Designing a minibinder against a Neisseria DUF4189 protein

The site on this Neisseria DUF4189 domain-containing protein posed a mixed chemical problem. It presented backbone groups that needed hydrogen-bond partners, side chains of both charges, and nonpolar loop residues, all of which one small binder had to accommodate. The structures described here, like every rise or fall in binding, came from computation and were never checked by experiment.

The target sequence was: MKKLFLIALGLVSFNVYANGCGGEYQAATGTCRIIDGSGRQILYNVPPPKSGNSTPPPKKIIYYDVKVPSKFGALAFSEKSGHIGGSLNQNSKAEAQNAAIKQCEKGSRNAPCKAISWVRNGCIAAASGKLKNQTRVIGGAAEPGLAEQAAITNCKNAGMTECKVVMPEGCSLPQLQ

The starting minibinder, 69 residues long, was: QRRNRILEVRVRIRIEEDENGRDYFVVVIVIYYRNKNGGFDARRFVFDIEDPSDLKEAVRAALRRFFLQ

Backbone model:
């Protein structure tokens, strides 16, 4: 039976090393790396971990440190055809925009499409409204659960009327392969 | 700025053995982000998992906690 324990530690540092480092230990330089609440990297010297028989080592520690890839999403729109294309979970802004344009142009039968919104590690949606008696589409990017409201707010702030969601929220969050 | 913007997520994993000789994994997930005031910040989440296939769900759980708080 799988057991998953969730421990909420907030911003409190925890000590995972015998030398008192409560952050990331850098053995090549003998330093401990901590990022404070202002985003500043703090490095301080720590003694080497005690050697020999003074403290038994953890029996089976294998350390892996990996980056979780950022993900990107985008929306594209054709003013001529009225089609909206989208992309999610792409590995760069450029790839997300190109994928959204490609999907939009496929649905538009040769009408050109332009990127109208993109997001990194967040969510996007689109709204339509009327401006000067013409239908317009505008995107919104926000945290999960908020992108549709962001699109509506952007629509209203642009002076449009009859604002409504025309592309529901889609999210691109960091994830492992 | 009205949202937290995730800049980087890192995972640190170590394998430990309980008193019965069974392996388990301690997973530390750090989310580096630009906060709503424009400053740089970080949050940490710690999970004990029994199986490496649970790692993807641990990352999802950390992200859920990050955005719901």

In the starting model, the binder's first strand paired with the target backbone, joining Val9, Val11 and Ile13 to target Val68, Val66 and Tyr64, respectively. The binder's N-terminal stretch lay along target Arg120, Asn121, Ala142 and Glu143, and its helix rested on a loop carrying target Leu173, Pro174 and Leu176. Each new design was made from the running best, initially this one, and compared with it.

1. Isoleucine in place of Val46 left computed binding about where it was. Neither side chain at this position in the binder's third strand kept hold of the target, so the extra carbon had no evident partner. The starting design remained the running best.

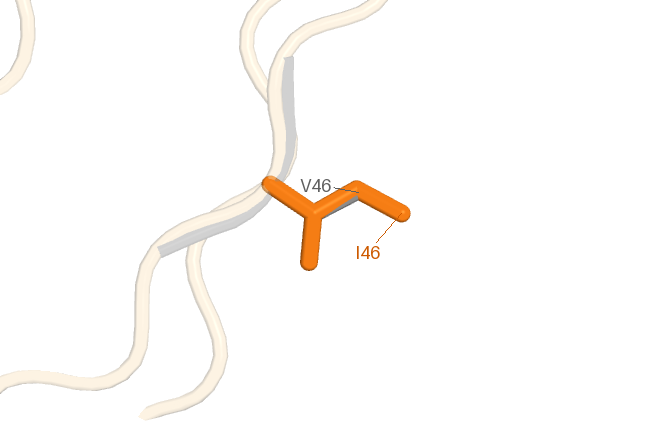
Isoleucine in place of Val46, with the old side chain gray and the new one orange; target residues, blue in the close-ups, are too distant to appear here. Here and below, any dashes link polar atoms that lie close in one sampled model; the text goes by what most predictions agree on, which may be fewer bonds.

2. Alanine in place of Arg14, glycine in place of Ala42, alanine in place of Asp48 and tryptophan in place of Leu63 were together predicted to destabilize the complex severely. On the helix, tryptophan kept leucine's contact with target Pro174, hydrogen-bonded to its backbone and reached target Leu173. However, Ala14 only grazed target Ile61, where arginine had packed, and the binder lost packing on target Lys67 and Val68 and a salt bridge to target Asp65. The bulky ring may have displaced its neighbors, though no substitution could be blamed alone. All four were discarded.

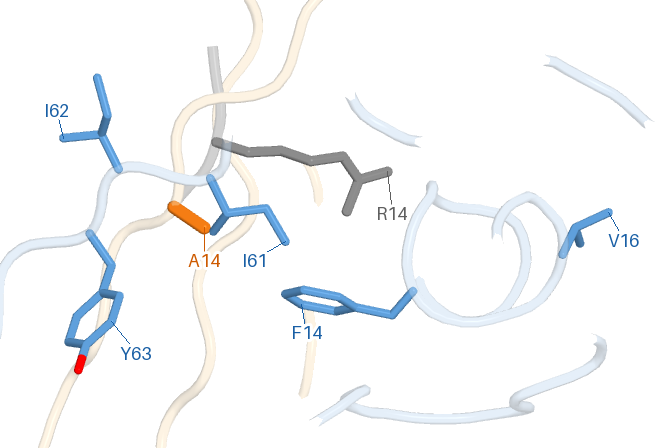
Alanine in place of Arg14, beside target Ile61, Ile62 and Tyr63.

3. With glutamate in place of Asp54, predicted stability hardly moved. This helix position kept its negative charge and had no lasting target contact at either length, and aspartate was retained.

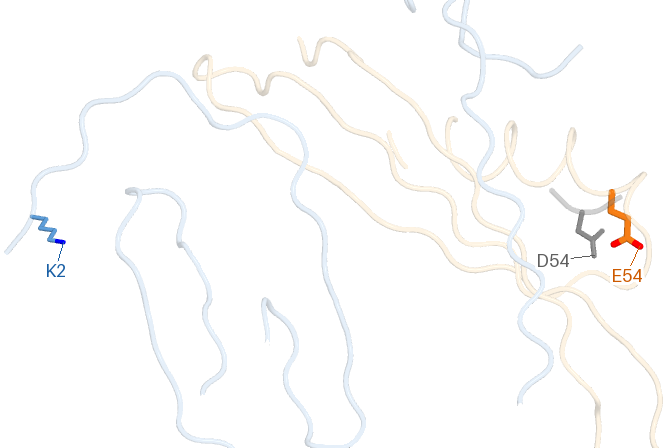
Glutamate in place of Asp54, with target Lys2.

4. Tyrosine in place of Arg10, isoleucine in place of Arg43, asparagine in place of Phe47 and methionine in place of Phe67 sent computed binding down. Position 10 exchanged a salt bridge with target Asp65 for packing against target Lys67. On the helix, Met67 still met target Pro144 and Leu173 but missed Glu143, and binder Asn4 and Ile6 lost backbone hydrogen bonds. Positions 43 and 47 did not engage the target, although removing a phenylalanine might have disturbed the binder's own fold. The design was set aside.

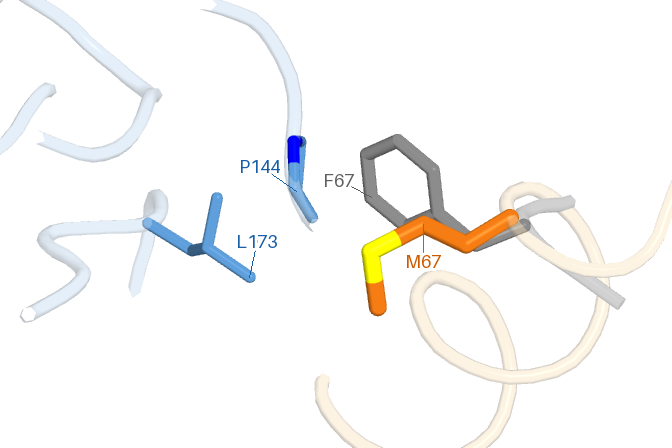
Methionine in place of Phe67, with target Pro144 and Leu173.

5. Serine in place of Ile6 brought computed binding down sharply. Isoleucine, early in the first strand, had lain against target Asn121 while its backbone hydrogen-bonded to that residue. Serine merely brushed target Arg120 and Asn121, and the binder adopted a different pose. The branched nonpolar side chain probably helped hold the backbone where that bond could form. Ile6 stayed.

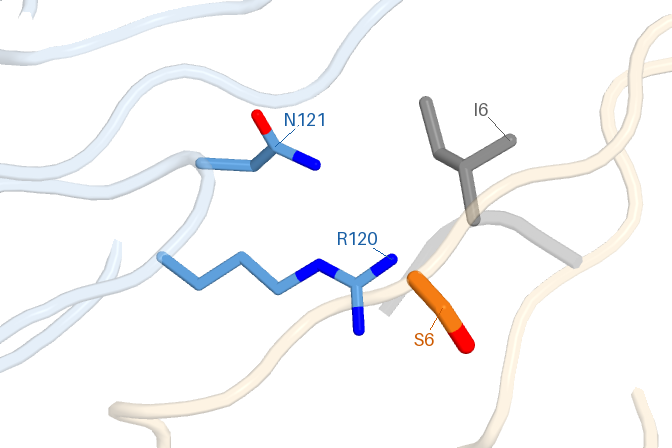
Serine in place of Ile6, near target Arg120 and Asn121.

6. Phenylalanine in place of each of Val11, Ile13 and Ile15, with tyrosine in place of Glu17, was predicted to destabilize the complex. The strand kept its pairing with target Val66 and Tyr64 and extended it to Ile62. Every new ring also found packing, against target residues including Leu176, Tyr64, Tyr44 and Pro47. These added contacts did not explain the decline, and the substitutions were dropped.

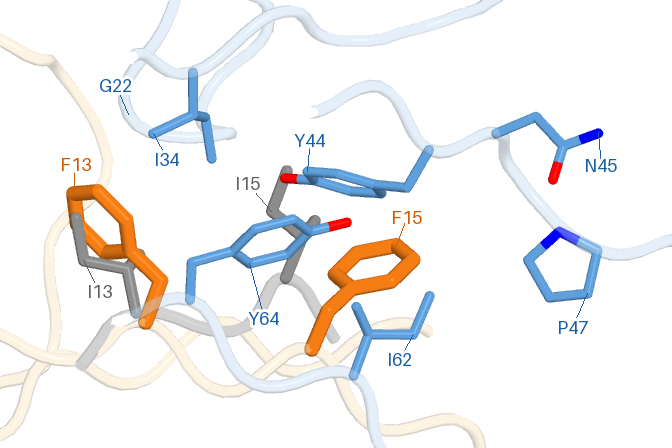
Phenylalanine in place of Ile15 and of Ile13, among target residues including Tyr44, Ile62 and Tyr64.

7. Glutamate in place of Asp23, phenylalanine in place of Tyr32, arginine in place of Phe40 and leucine in place of Phe47 made little difference to computed binding. Of these second- and third-strand positions, only Phe32 acquired a contact, with target Ile42. Meanwhile binder Arg10 lost its salt bridge to target Asp65, and binder Val59 came off target Leu176. The changes were perhaps minor or offsetting, and none was kept.

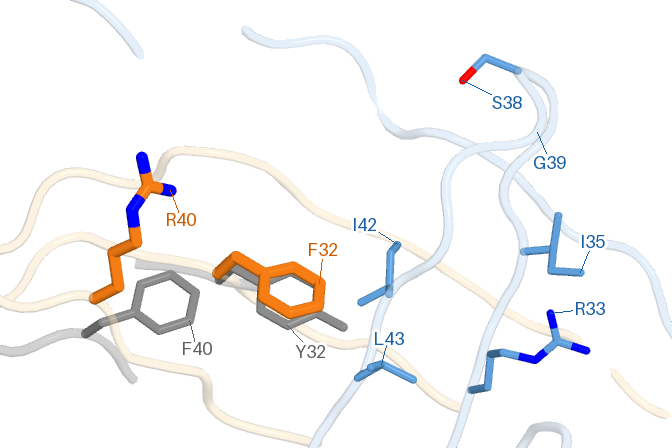
Arginine in place of Phe40 and phenylalanine in place of Tyr32, with target residues including Arg33, Ile35 and Ile42.

8. Tyrosine in place of Arg3 was predicted to be about neutral. The ring lay on target Ala142 and Glu143, as arginine had, and also reached Ala141. A positive charge therefore seemed dispensable at this loop position, but the running best stood.

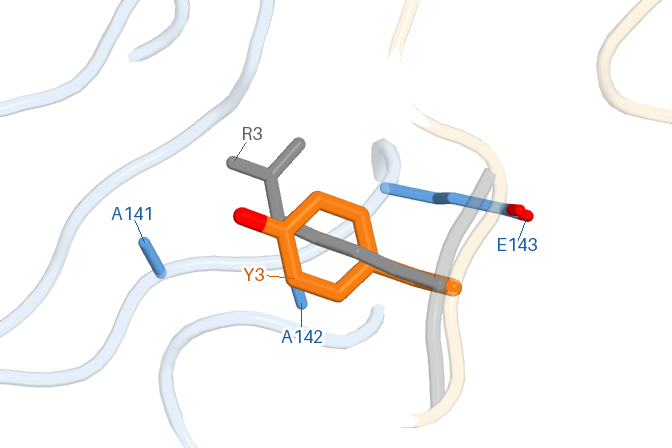
Tyrosine in place of Arg3, beside target Ala141, Ala142 and Glu143.

9. With methionine in place of Arg14, computed binding held level. Packing at this first-strand position moved from target Ile61 to Tyr63, and binder Ile15 gained a backbone hydrogen bond with target Ile62. The Arg10 salt bridge and the Val59 contact lost in design 7 disappeared again, suggesting that neither was essential. Methionine was not carried forward.

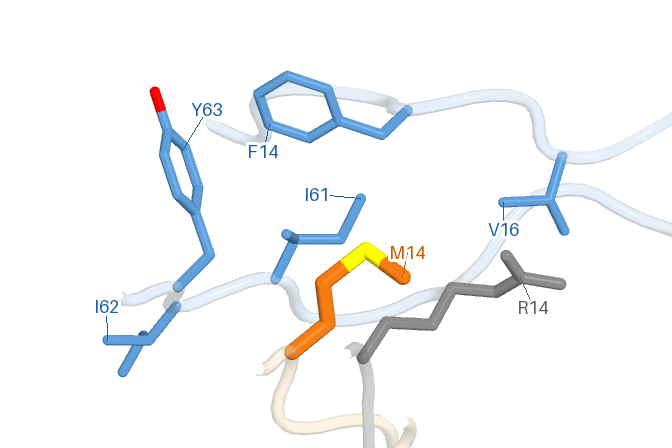
Methionine in place of Arg14, beside target Ile61, Ile62 and Tyr63.

10. Proline in place of Glu50 had no appreciable effect on predicted stability. Proline restricts the backbone, but this binder loop position formed no persistent target contact before or after, and glutamate remained.

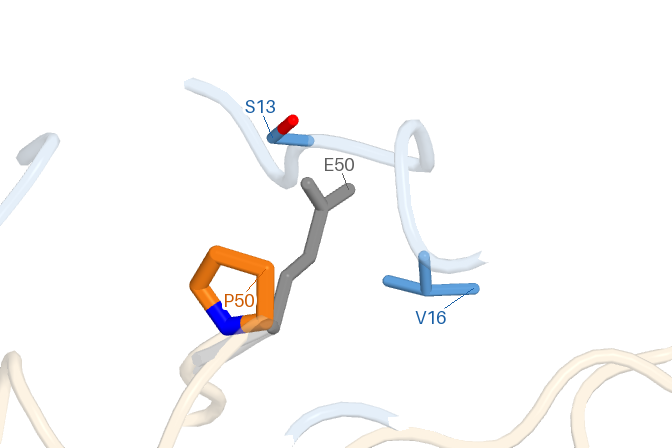
Proline in place of Glu50, with target Ser13 and Val16.

11. Arginine in place of Asn4 was predicted to stabilize the complex. At the start of the first strand, asparagine had offered target Glu143 only a backbone hydrogen bond. Arginine preserved that bond, laid its long side chain against the glutamate and formed a salt bridge with it. Since the substitution came alone, the gain could be assigned to it, most likely through this combination of packing and complementary charge. This design became the running best.

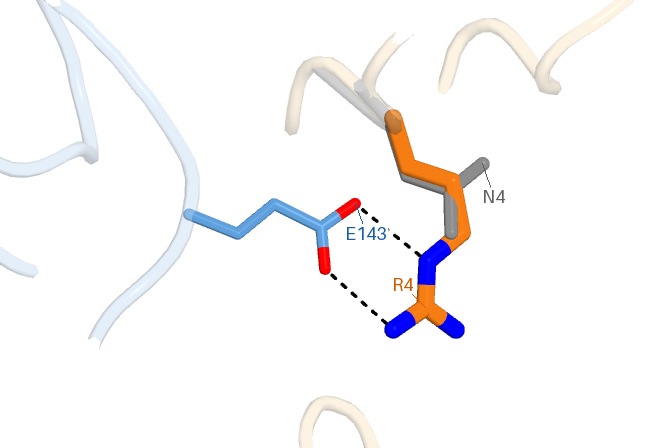
Arginine in place of Asn4, with target Glu143.

12. Proline in place of Val46 left computed binding essentially unchanged. The position again stayed clear of the target, while binder Arg14 gained packing on target Ile61 and binder Leu55 lost it on target Leu176. Proline often disrupts strands, but no net cost appeared here. Valine was retained.

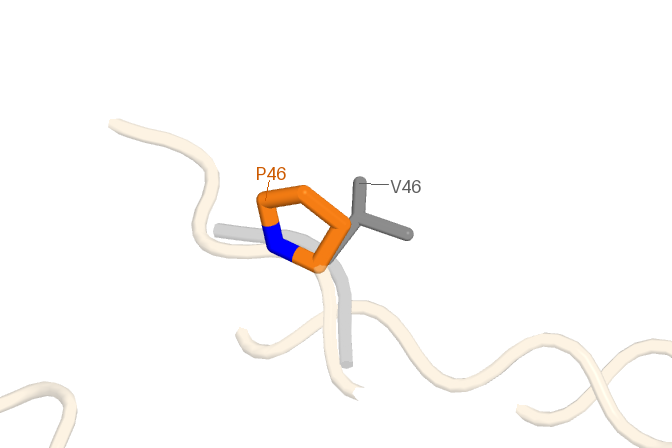
Proline in place of Val46, with no target residue near enough to show.

13. With glycine in place of Arg3, aspartate in place of Glu8 and leucine in place of Pro52, computed binding went up. Glycine gave up arginine's contacts with target Ala141 and Ala142, but binder Gln1 settled on both, and binder Arg2 paired its backbone with Ala141. Glycine's flexibility may have permitted that rearrangement. In the first strand, Asp8 formed a salt bridge with target Lys67, where glutamate had only packed, although binder Arg12 lost one with target Asp65. Leu52, on the helix, found no steady partner. The three shared the credit and entered the running best together.

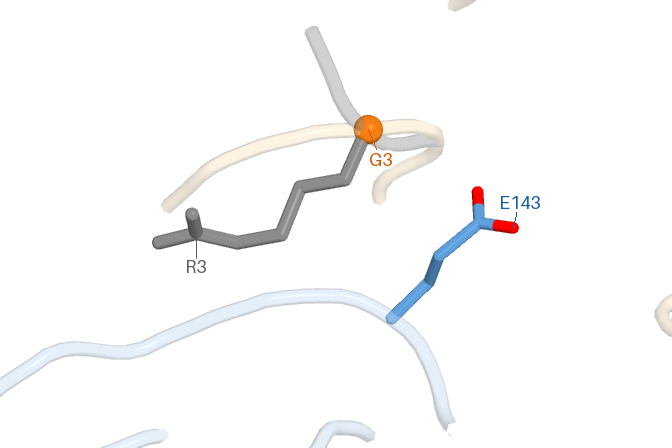
Glycine in place of Arg3, near target Glu143.

14. Histidine in place of Arg2, glutamate in place of Arg4, isoleucine in place of Val11 and tyrosine in place of Glu16 were predicted to destabilize the complex. His2 lacked arginine's backbone bonds to target Ala141 and Glu143. Glu4 left Glu143, plausibly repelled by its like charge, and lay against target Arg120. New packing by Ile11 on target Val68 and Leu176, and by Tyr16 on target Pro58 and Ile61, apparently did not compensate. The running best was unchanged.

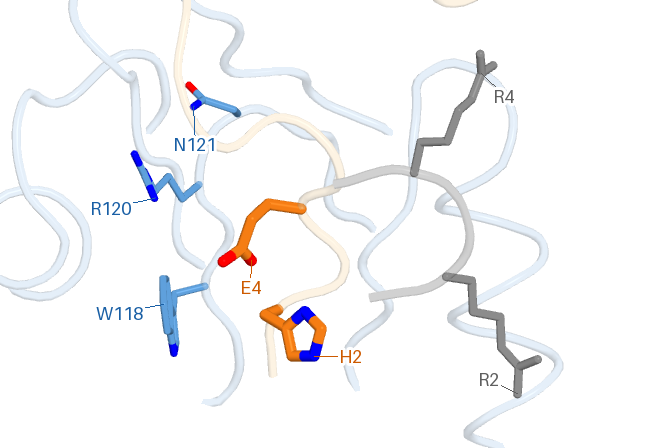
Histidine in place of Arg2 and glutamate in place of Arg4, with target Trp118, Arg120 and Asn121.

15. Phenylalanine in place of Arg10, threonine in place of Val28, leucine in place of Asp41 and asparagine in place of Glu50 raised computed binding. In the running best, Arg10 had sat against the similarly charged target Lys67, and phenylalanine kept that packing without the charge. Its strand neighbors gained salt bridges, Asp8 with target Arg120 and Arg12 with target Asp65. Positions 28 and 41 stayed off the interface, and position 50 lost contact with target Phe5. Relief of repulsion was a plausible cause, though it was not isolated, and tyrosine had packed similarly in the lower-ranked design 4. All four substitutions were carried forward.

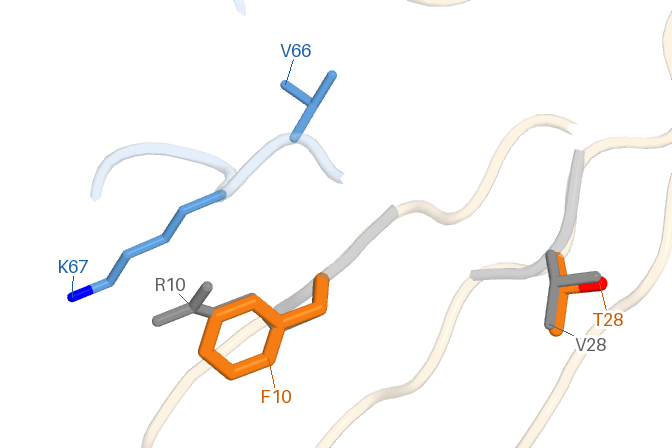
Phenylalanine in place of Arg10 and threonine in place of Val28, with target Val66 and Lys67.

16. With glycine in place of Arg4 and lysine in place of both Arg14 and Arg60, computed binding went down. Lys14 preserved the packing on target Ile61 and Tyr63, and helix position 60 remained unengaged. Gly4 kept the backbone bond to target Glu143 but lost the packing and salt bridge, while binder Arg2 lost its backbone pairing with the target. Position 4 was thus the likeliest cause, and the design was not kept.

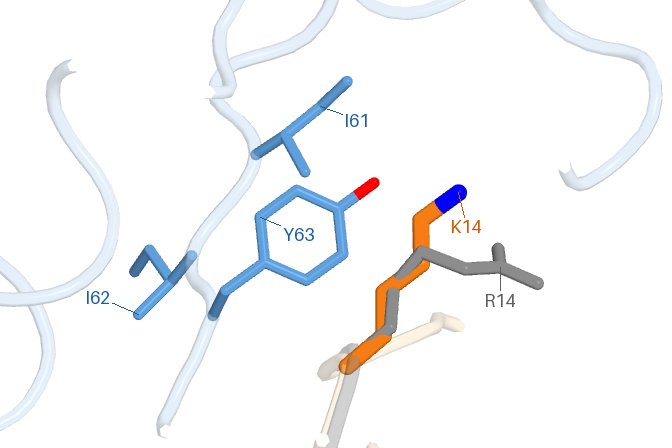
Lysine in place of Arg14, beside target Ile61, Ile62 and Tyr63.

17. Lysine in place of Arg2, tyrosine in place of Phe25, lysine in place of Leu55 and tyrosine in place of Arg60 were predicted to destabilize the complex greatly. The binder could not be placed reliably, so there were no new contacts to interpret. Arg2 had hydrogen-bonded to target Gln149, and Leu55 had rested on target Leu176. Lysine might have suited neither role, but this remained conjecture. The running best stood.

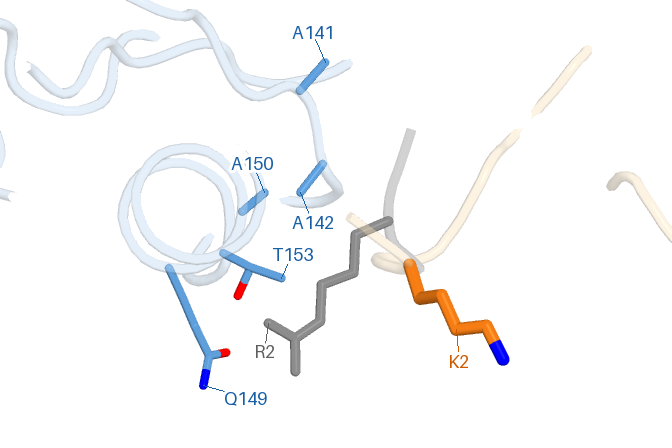
Lysine in place of Arg2, overlaid on the earlier pose beside target Ala141, Ala142, Gln149, Ala150 and Thr153.

18. Tyrosine in place of Arg4, leucine in place of Phe10, tyrosine in place of Ile13 and leucine in place of Phe67 produced a steep fall in computed binding. Tyr4 scarcely reached target Glu143, Leu10 only skimmed target Lys67, and Leu67 retained target Pro144 while losing Glu143 and Leu173. Binder Arg2 again lost its backbone pairing. Tyr13 added packing on target Tyr64, seemingly too little to offset losses at several places. None was adopted.

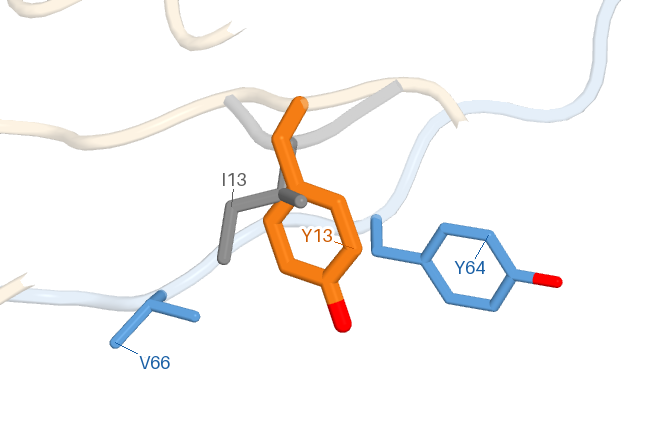
Tyrosine in place of Ile13, with target Tyr64 and Val66.

Design 15 was the overall best, with a confidently modelled interface and computed binding far above that of the start. It carried Gly3, Arg4, Asp8, Phe10, Thr28, Leu41, Asn50 and Leu52.

Its sequence was: QRGRRILDVFVRIRIEEDENGRDYFVVTIVIYYRNKNGGFLARRFVFDINDLSDLKEAVRAALRRFFLQ

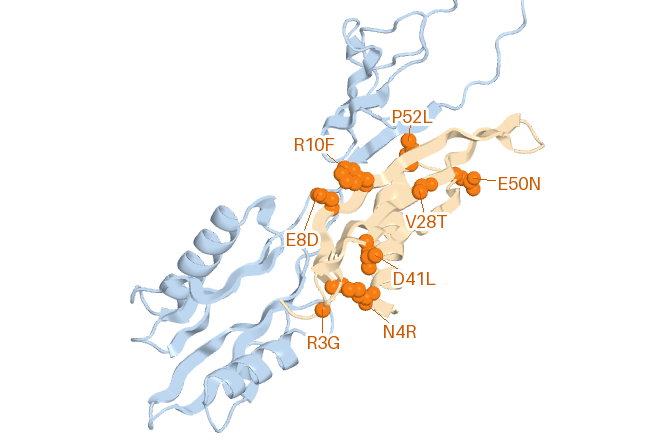
The whole final complex, with the target pale blue, the binder pale orange and the side chains that differ from the start as orange spheres.

The predictions favored a binder whose first strand paired with target Tyr64, Val66 and Val68 and whose N-terminus was held beside target Glu143. The clearest evidence, from single substitutions, supported arginine at binder position 4, facing that glutamate, and nonpolar isoleucine at position 6, against target Asn121. Grouped substitutions gave more tentative support to arginine at 2 followed by flexible glycine, aspartate at 8 between target Lys67 and Arg120, and uncharged phenylalanine at 10. On the helix, the favored designs kept hydrophobic Leu55, Val59, Leu63 and Phe67 over target Leu176, Pro174, Leu173 and Pro144.

The predictions disfavored serine at binder position 6 and every combination that removed Arg4 or replaced Arg2, Leu55, Leu63 or Phe67. Loading the paired strand with aromatic rings at 11, 13, 15 and 17 added contacts yet lowered computed binding, and single substitutions away from the interface changed little. Overall, the models preferred matched charges and well-fitted nonpolar side chains to added bulk.